Variants of a nanobody against a phage portal protein

A phenylalanine toward the C-terminal end of the target offers a binder both an aromatic ring to lean on and a stretch of backbone to pair with. It belongs to a largely helical site on a phage portal protein from Paenibacillaceae, and the sequence used here may be just one domain of that protein. All the structures and binding outcomes below come from computation, not experiment.

Target sequence: MSMKMFFADNAVQAEPQDVVVSDRFLDASGRPAAWKLRAISEELNEEIRGASTKRTKGKGSSGVPELDYNAYLGRMVAACVVYPDLNDAELQQSYGVRGASAVVRKMLLAGEFANLAAKVQEINGFDRDVSEISDEVKN

Starting nanobody (VHH) sequence: QLQLVESGGGLVQAGGSLRLSCTASGSVLNMGWFRQGPGKEREFVAVIAFIPGMTYYVDSVKGRFTISRDNAKNTLYLQMNSLKSEDTAVYYCAATTDLRLSKLGYWGKGTRVTVSS

A model of the two together, with the target as the first chain:
């Protein structure tokens, strides 16, 4: 049995996609600089979800998990950004914040952030065809 | 386990408005509304994604219905305006803990909406 095509060294890596997220960050030619976005692995997604989930104090040792939706969204969006490097300390300091999620929210206008989040959903394949939603009802 | 409870249904005259609510017993990602009219199959009405600004509607309700959510309360809303007799149905809340919009595996028991002439 050969399954070498599934080994890490043989898996095709997804190329980052160039996306203009904002017209306010210009390159040397005076044109809007493209951002580079890439889908995240499920392992990273689970890690981010776990970091964005807090357990309320309860009567047992395993309290009820409660997802911080805003933290999860911001961290997921930031994790999909390959360029600019949102983890760069000088970039974060220039906006007076710490953390990739915080800096991306400071960099972008509200509508720009919403568009970036929508693109993140698309790149990760989360926005599958709406007609499939209708077909789910018939199962 | 995860439970969805709808409310807000009732009798309303054509042209009127109703607001449906659905409260989830725990955290969910994508949520939506479906409906089943008399003698009809259950059909999609609207879905709202975990990612803000991502809403989808069936064509027959666009401009009349607005889906929204309050994540702090784990609550989904459907504002229904300019109601027509063909909107008469049992309305079901659906949700998923999956990021994909089409994997709605949790369902409420429904709330009845009747639109009279």
């Amino acid at each position: 049995m050969s399954m070498k095509m599934f080994f890490a060294d043989n898996a095709v890596q997804a190329e980052p996609q160039d996306v203009v997220v904002s017209d306010r960050f210009l390159d040397a030619s005076g044109r809007p600089a493209a951002w580079k976005l890439r889908a995240i692995s499920e392992e990273l997604n689970e890690e981010i979800r776990g970091a964005s989930t807090k357990r309320t104090k309860g009567k047992g040792s395993s309290g009820v998990p409660e997802l911080d939706y805003n933290a999860y969204l911001g961290r997921m969006v930031a994790a999909c950004v390959v360029y600019p490097d949102l983890n760069d300390a000088e970039l974060q300091q220039s906006y007076g914040v710490r953390g990739a999620s915080a800096v991306v929210r400071k960099m972008l206008l509200a509508g720009e952030f919403a568009n970036l989040a929508a693109k993140v959903q698309e790149i990760n394949g989360f926005d599958r065809d709406v007609s499939e939603i209708s077909d789910e009802v018939k199962n | 386990q995860l439970q969805l409870v709808e409310s807000g249904g009732g009798l309303v005259q054509a042209g009127g408005s109703l607001r449906l609510s659905c409260t989830a017993s725990g955290s969910v990602l994508n949520m939506g509304w479906f409906r089943q009219g008399p003698g009809k199959e259950r059909e999609f009405v609207a879905v709202i994604a975990f990612i803000p600004g991502m809403t989808y509607y069936v064509d027959s309700v666009k401009g009349r219905f607005t889906i929204s959510r309050d994540n702090a309360k784990n609550t989904l809303y459907l504002q229904m305006n300019s109601l027509k007799s063909e909107d008469t149905a049992v309305y079901y809340c659906a949700a998923t803990t999956d990021l994909r919009l089409s994997k709605l595996g949790y369902w409420g028991k429904g709330t009845r909406v009747t639109v009279s002439s």

Residues are numbered sequentially along each chain, not by an antibody scheme. In the starting model, the nanobody's CDR3 loop meets that phenylalanine, target Phe126. CDR1 lies against target Arg49, Leu67, Tyr69 and Tyr72, while CDR2 spans the helices carrying target Leu73 and Gln121. Framework side chains cover target Val130, Ile133 and Val137. Each design is compared with the baseline, meaning the best design so far, which at first is the starting nanobody.

1. Against the target, the Val28Tyr form is predicted to perform worse than the baseline. Val28, in CDR1, hydrogen-bonds through its backbone to target Tyr69, and with tyrosine there the nanobody cannot be placed reliably. A backbone bond needs no particular side chain, so the contacts do not explain the loss, though a bulky ring might disturb the loop that presents it. Val28 stays.

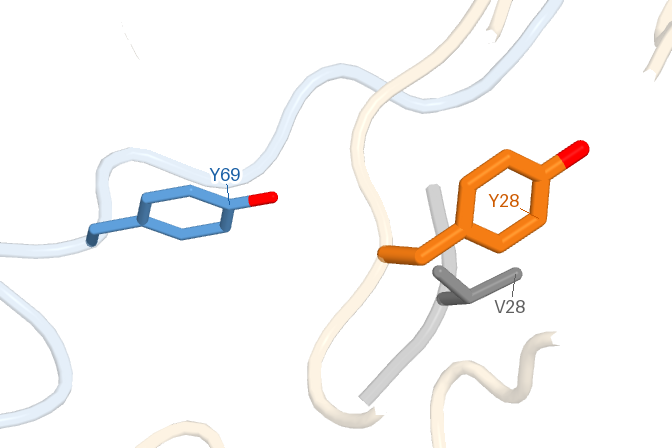
Val28Tyr beside target Tyr69, with the old side chain in gray, the new one in orange and the target in blue. In every panel, a dashed line is a polar contact in that particular model; the description keeps to bonds found in a majority of the models.

2. Engineered into the baseline, the Leu99Tyr mutation loosens predicted binding. Leu99, in CDR3, rests against target Met76 and Phe126, a nonpolar surface well suited to leucine. The tyrosine design yields no trustworthy binding arrangement, so one can only suspect that a longer, rigid side chain with a polar tip fits poorly there. Leucine is kept.

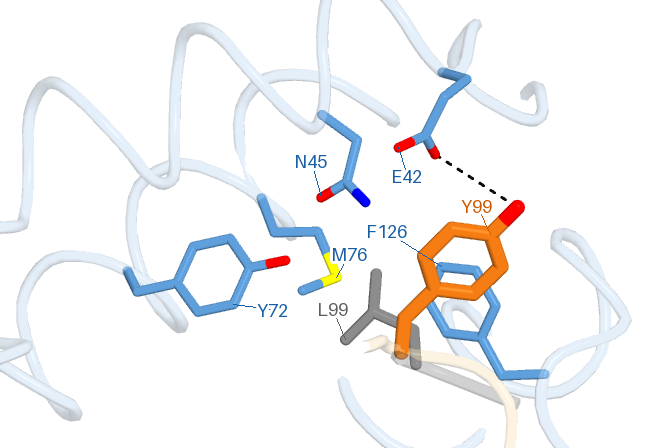
Leu99Tyr with target Glu42, Asn45, Tyr72, Met76 and Phe126.

3. With Pro52Gly in place, the nanobody is expected to bind better. The CDR2 proline leans on target Leu73, whereas glycine only grazes target Ala114, Ala117 and Ala118. The gains come elsewhere: binder Ile51 reaches target Phe126, and the backbones of binder Lys103 and Leu104 hydrogen-bond to target Glu136. Removing the proline ring may let the loop settle against this alanine-rich helix face. This design becomes the baseline.

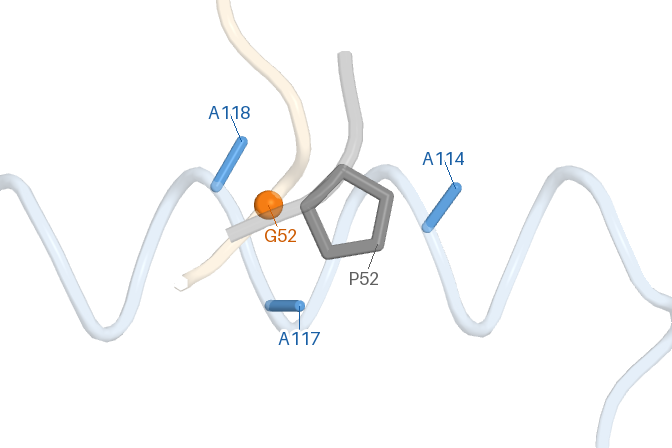
Pro52Gly near target Ala114, Ala117 and Ala118, with the old binder laid onto the new pose.

4. The Ile51Leu form outperforms the baseline in the prediction. Isoleucine at this CDR2 position touches target Leu73, Ala117, Gln121 and Phe126, and leucine keeps only Gln121 and Phe126. Binder Ser102 now meets target Asp129, while the backbone bonds to target Glu136 disappear. The contacts alone do not account for the gain, but moving the side-chain branch away from the backbone may give an easier fit. Leu51 is carried forward.

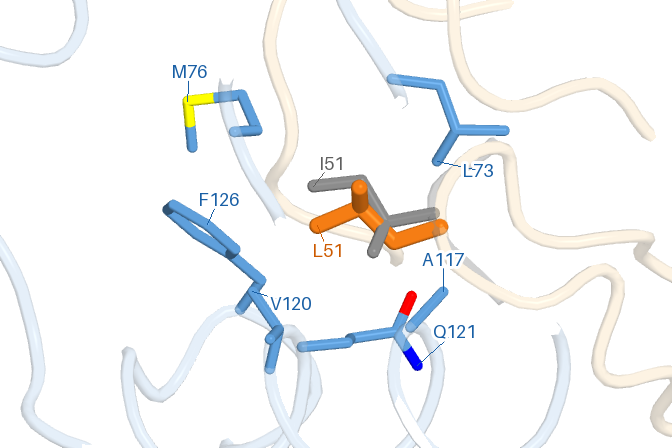
Ile51Leu among target Leu73, Met76, Ala117, Val120, Gln121 and Phe126.

5. Introduced together into CDR3, Thr97Asp + Asp98Ser + Leu101Ile + Lys103Ala tighten modelled binding. Asp97 keeps the backbone hydrogen bond to target Arg49 and adds a salt bridge with it. Ile101 retains leucine's backbone pairing with target Phe126 and its contact with Asp127, and also reaches target Gln121 and Val130. Position 98 has no lasting contact before or after, and Ala103 gives up lysine's faint touch on target Glu136. In CDR1, binder Ser27 gains contact with target Tyr69. This comparison cannot assign the improvement to any one mutation, and all four enter the baseline.

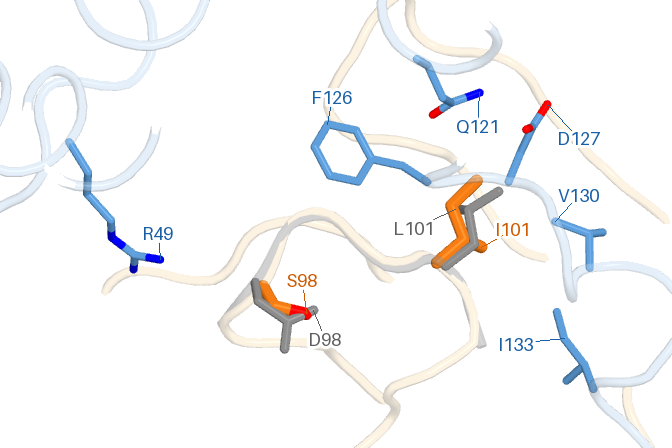
Leu101Ile and Asp98Ser with target Arg49, Gln121, Phe126, Asp127, Val130 and Ile133.

6. Carrying Leu29Phe, the nanobody is predicted to bind far worse. In the baseline, Leu29 of CDR1 sits against target Tyr72. Phenylalanine spreads onto target Arg49, Leu67 and Tyr69 as well, but binder Asn74 loses its hydrogen bond to target Tyr69, and binder Ile101 leaves target Gln121. The ring seems to gain its local contacts by shifting the rest of the interface. Leu29 stays.

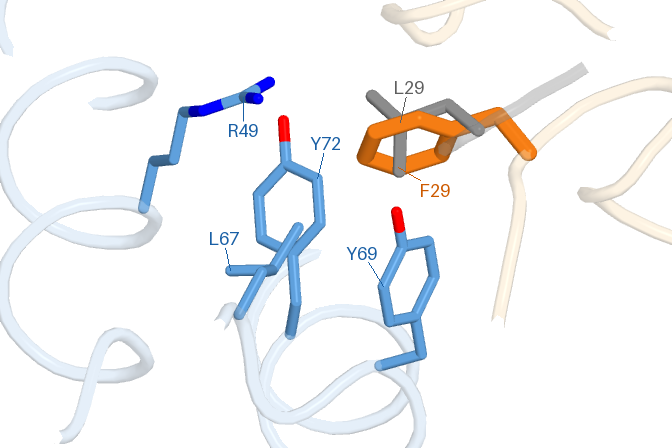
Leu29Phe with target Arg49, Leu67, Tyr69 and Tyr72.

7. Against the target, the Met54Phe form is computed to do worse than the baseline. Either side chain at this CDR2 position lies on target Ala118, so the contacts offer no clear explanation. Flexible methionine may simply follow the helix surface more closely than a flat ring can. Met54 is retained.

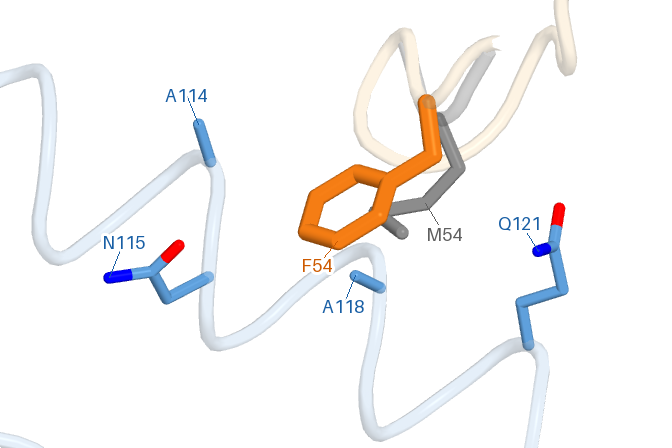
Met54Phe beside target Ala114, Asn115, Ala118 and Gln121.

8. Made on its own, the Asp97Thr mutation leaves predicted binding about the same. Restoring the starting threonine removes the salt bridge with target Arg49, along with the packing of binder Ser27 against target Tyr69, while the backbone bond to Arg49 survives. The charge pair therefore looks dispensable, and is unlikely to be the main source of the gain in design 5. The baseline keeps Asp97.

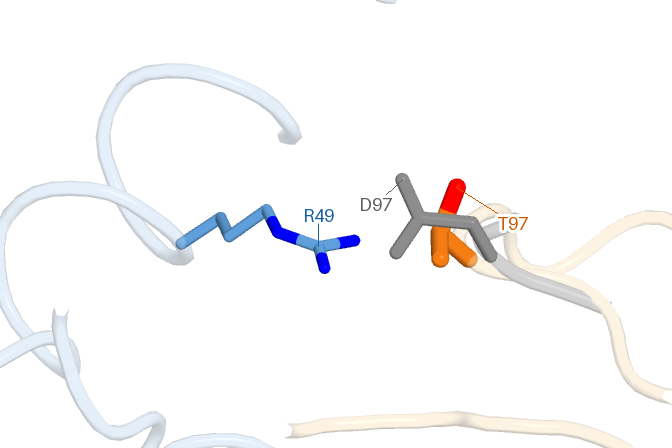
Asp97Thr next to target Arg49.

9. With Leu99Phe in place, the nanobody is expected to bind much less well. Leu99 now lies against target Tyr72 and Phe126, and phenylalanine adds target Asn45 and Met76 to these. Since tyrosine also does poorly here, its hydroxyl cannot be the whole problem. More likely, the space suits a branched aliphatic side chain and accommodates a ring only at a cost. Leu99 remains.

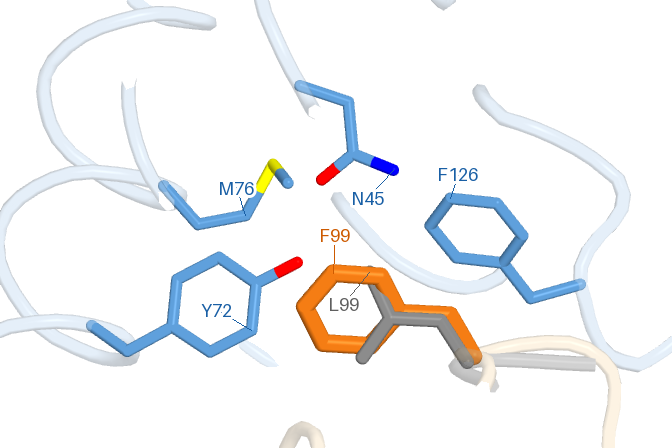
Leu99Phe among target Asn45, Tyr72, Met76 and Phe126.

10. The Gly52Lys form falls far below the baseline in the prediction. Where glycine skims target Ala114, Ala117 and Ala118, lysine presses on Ala114 and Ala117. Binder Ile101 also trades its contact with target Gln121 for packing against Phe126. These alanines offer no partner for a positive charge, and the advantage of glycine over both proline and lysine suggests a need for little bulk or an unusual backbone turn. Gly52 stays.

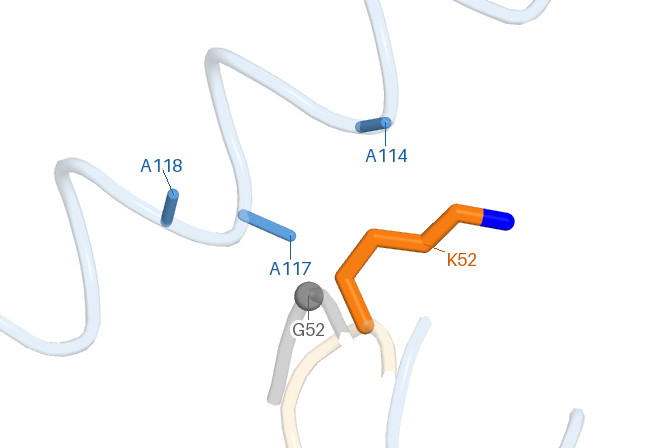
Gly52Lys facing target Ala114, Ala117 and Ala118.

11. Built into the baseline, the Ser27Gly mutation greatly weakens modelled binding. Ser27, in CDR1, hydrogen-bonds to the backbone of target Leu67 and rests against Tyr69. Glycine makes only glancing contact with these and with target Arg49. The missing hydroxyl probably costs the loop an anchor, and added flexibility may compound the loss. Serine is kept.

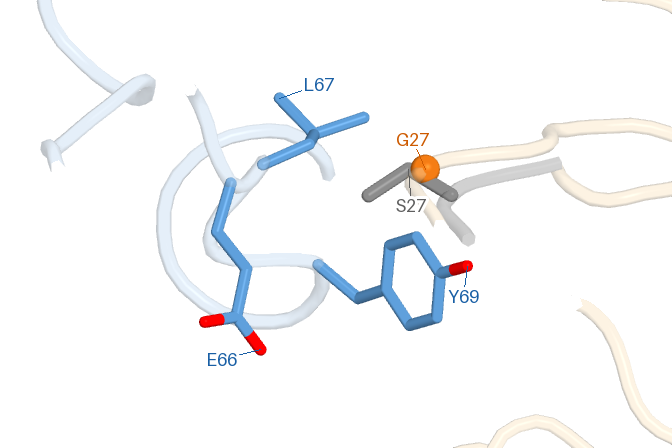
Ser27Gly beside target Glu66, Leu67 and Tyr69.

12. With Ala49Ser + Met54Ile + Asp97Thr + Leu101 restored by Ile101Leu, the nanobody is predicted to bind far worse. In the baseline, binder Ala49 in CDR2 brushes target Gln121, Met54 covers target Ala118, Asp97 pairs with target Arg49, and Ile101 lies along target Phe126 and its neighbours. The new design has no dependable placement from which to read contacts. Asp97Thr is tolerated alone and Leu101 appears in earlier baselines, which casts suspicion on the CDR2 mutations, but neither is isolated and the combination could be responsible. None is adopted.

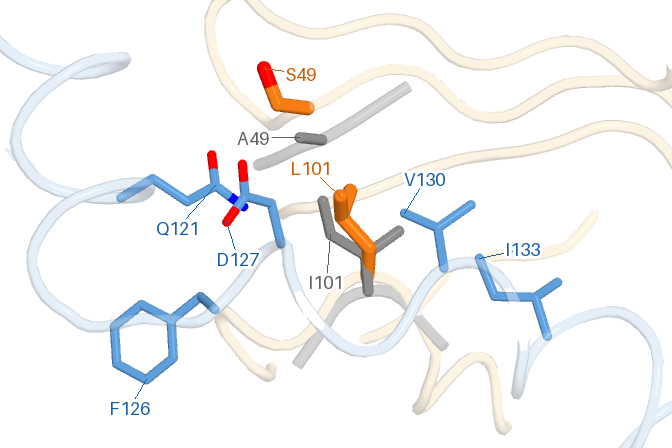
Ile101Leu and Ala49Ser with target Gln121, Phe126, Asp127, Val130 and Ile133.

13. Against the target, the Phe50His form is computed to perform far worse than the baseline. Phe50, in CDR2, nestles among target Tyr69, Tyr72 and Leu73, and with histidine the model finds no convincing way to seat the nanobody. A smaller, more polar ring presumably covers this hydrophobic patch less well and is costlier to take out of water. Phe50 stays.

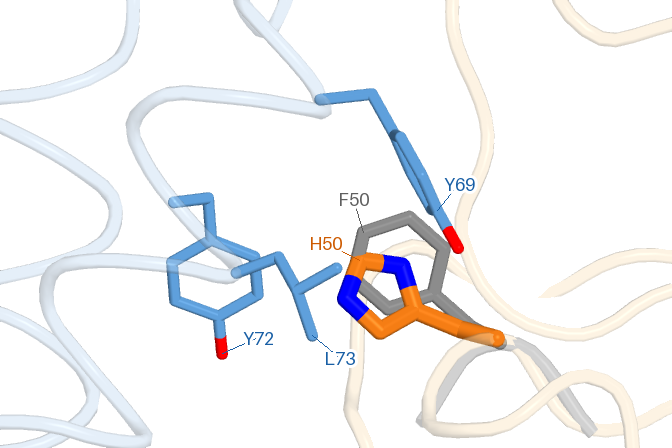
Phe50His with target Tyr69, Tyr72 and Leu73.

14. Engineered into the baseline, the Ser102Ala mutation roughly preserves predicted binding. Both residues at this CDR3 position contact target Asp129 and Ile133, and alanine also shows a backbone hydrogen bond to Asp129. The serine hydroxyl appears to contribute little here, in contrast to position 27. With no clear gain, the baseline retains Ser102.

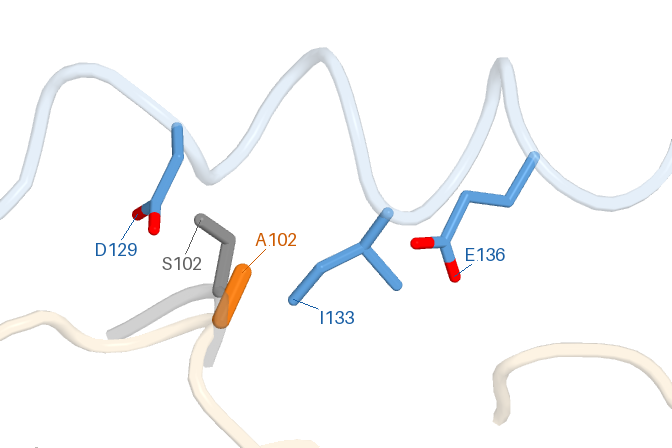
Ser102Ala near target Asp129, Ile133 and Glu136.

15. Given Leu29Gln, the nanobody is expected to bind far more weakly. Leucine's packing against target Tyr72 dwindles to a light touch on Tyr72 and Arg49. Binder Ser27 also loses contact with target Tyr69, as does binder Phe50 with target Leu73. Taken with the phenylalanine result, this suggests that position 29 needs both a nonpolar side chain and moderate size. Leu29 is kept.

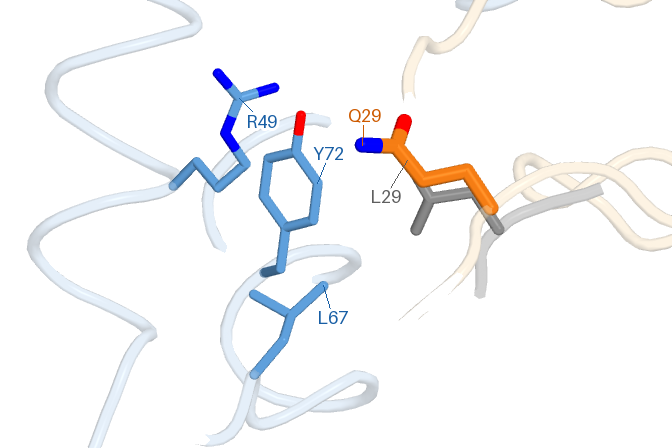
Leu29Gln with target Arg49, Leu67 and Tyr72.

16. The Ser27Phe form does far worse than the baseline in the prediction. The ring lies against target Arg49 and Leu67, and binder Ile101 gains packing on target Phe126. However, serine's hydrogen bond to the target Leu67 backbone and its contact with Tyr69 are gone. Glycine and phenylalanine differ greatly in size yet both lose that bond, making it the likely common cause. Ser27 remains.

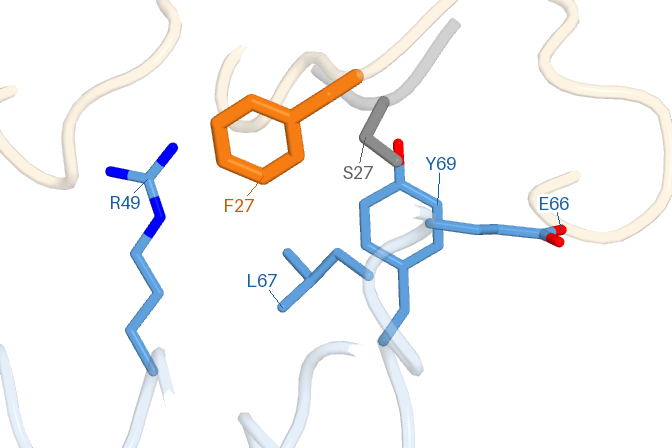
Ser27Phe beside target Arg49, Glu66, Leu67 and Tyr69.

17. Placed in the baseline, the Arg100Lys mutation leaves modelled binding essentially unchanged. The CDR3 arginine only skims target Phe126 and Asp129, whereas lysine forms a salt bridge with Asp129. Meanwhile, binder Ile101 loses contact with target Gln121. These changes may cancel, or the charge pair may be worth little in competition with water. Arg100 stays.

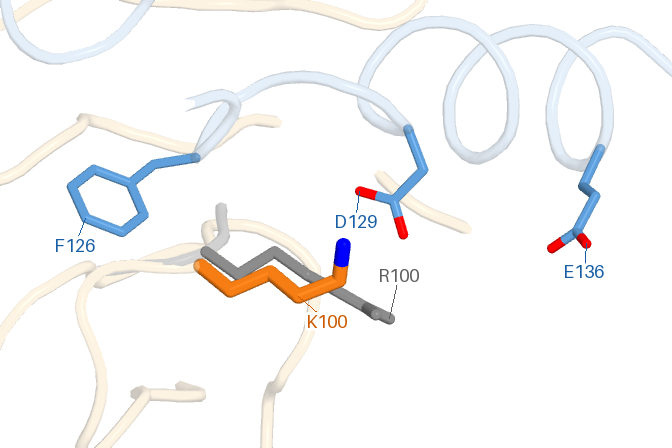
Arg100Lys with target Phe126, Asp129 and Glu136.

The best of the series is design 5, which differs from the start by Ile51Leu + Pro52Gly + Thr97Asp + Asp98Ser + Leu101Ile + Lys103Ala. It is predicted to bind far better than the starting nanobody, and its interface is modelled with confidence.

Final sequence: QLQLVESGGGLVQAGGSLRLSCTASGSVLNMGWFRQGPGKEREFVAVIAFLGGMTYYVDSVKGRFTISRDNAKNTLYLQMNSLKSEDTAVYYCAATDSLRISALGYWGKGTRVTVSS

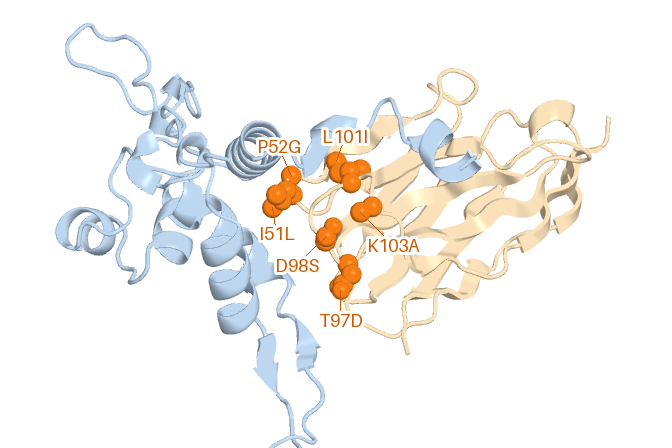
The whole final complex, with the target in pale blue, the binder in pale orange and the side chains that differ from the start as orange spheres.

The predictions favor a binder that meets the target's nonpolar surfaces with closely fitted side chains. Around target Tyr69, Tyr72 and Leu73, that means phenylalanine at binder position 50 and leucine at 29, with serine at 27 bonding to the target Leu67 backbone and valine preferred to tyrosine at 28. Along the alanine-rich helix, they favor glycine at binder position 52 and flexible methionine at 54.

Around target Phe126, the preferred arrangement has leucines at binder positions 51 and 99 and backbone pairing from 101, although the isoleucine there was tested only alongside other mutations. Binder Phe34, Phe44 and Tyr56 cover the target's stretch from Val130 to Val137, but were never varied. Binder positions 97, 100 and 102 tolerate the modest substitutions tried, and salt bridges to target Arg49 or Asp129 bring no clear predicted benefit.

The things to avoid in the binder are aromatic rings at 27, 28, 29, 54 and 99, polar replacements at 29 and 50, a long charged side chain at 52, and loss of the hydroxyl at 27. On this target, the predictions reward a side chain that fits its place over one that merely touches more residues.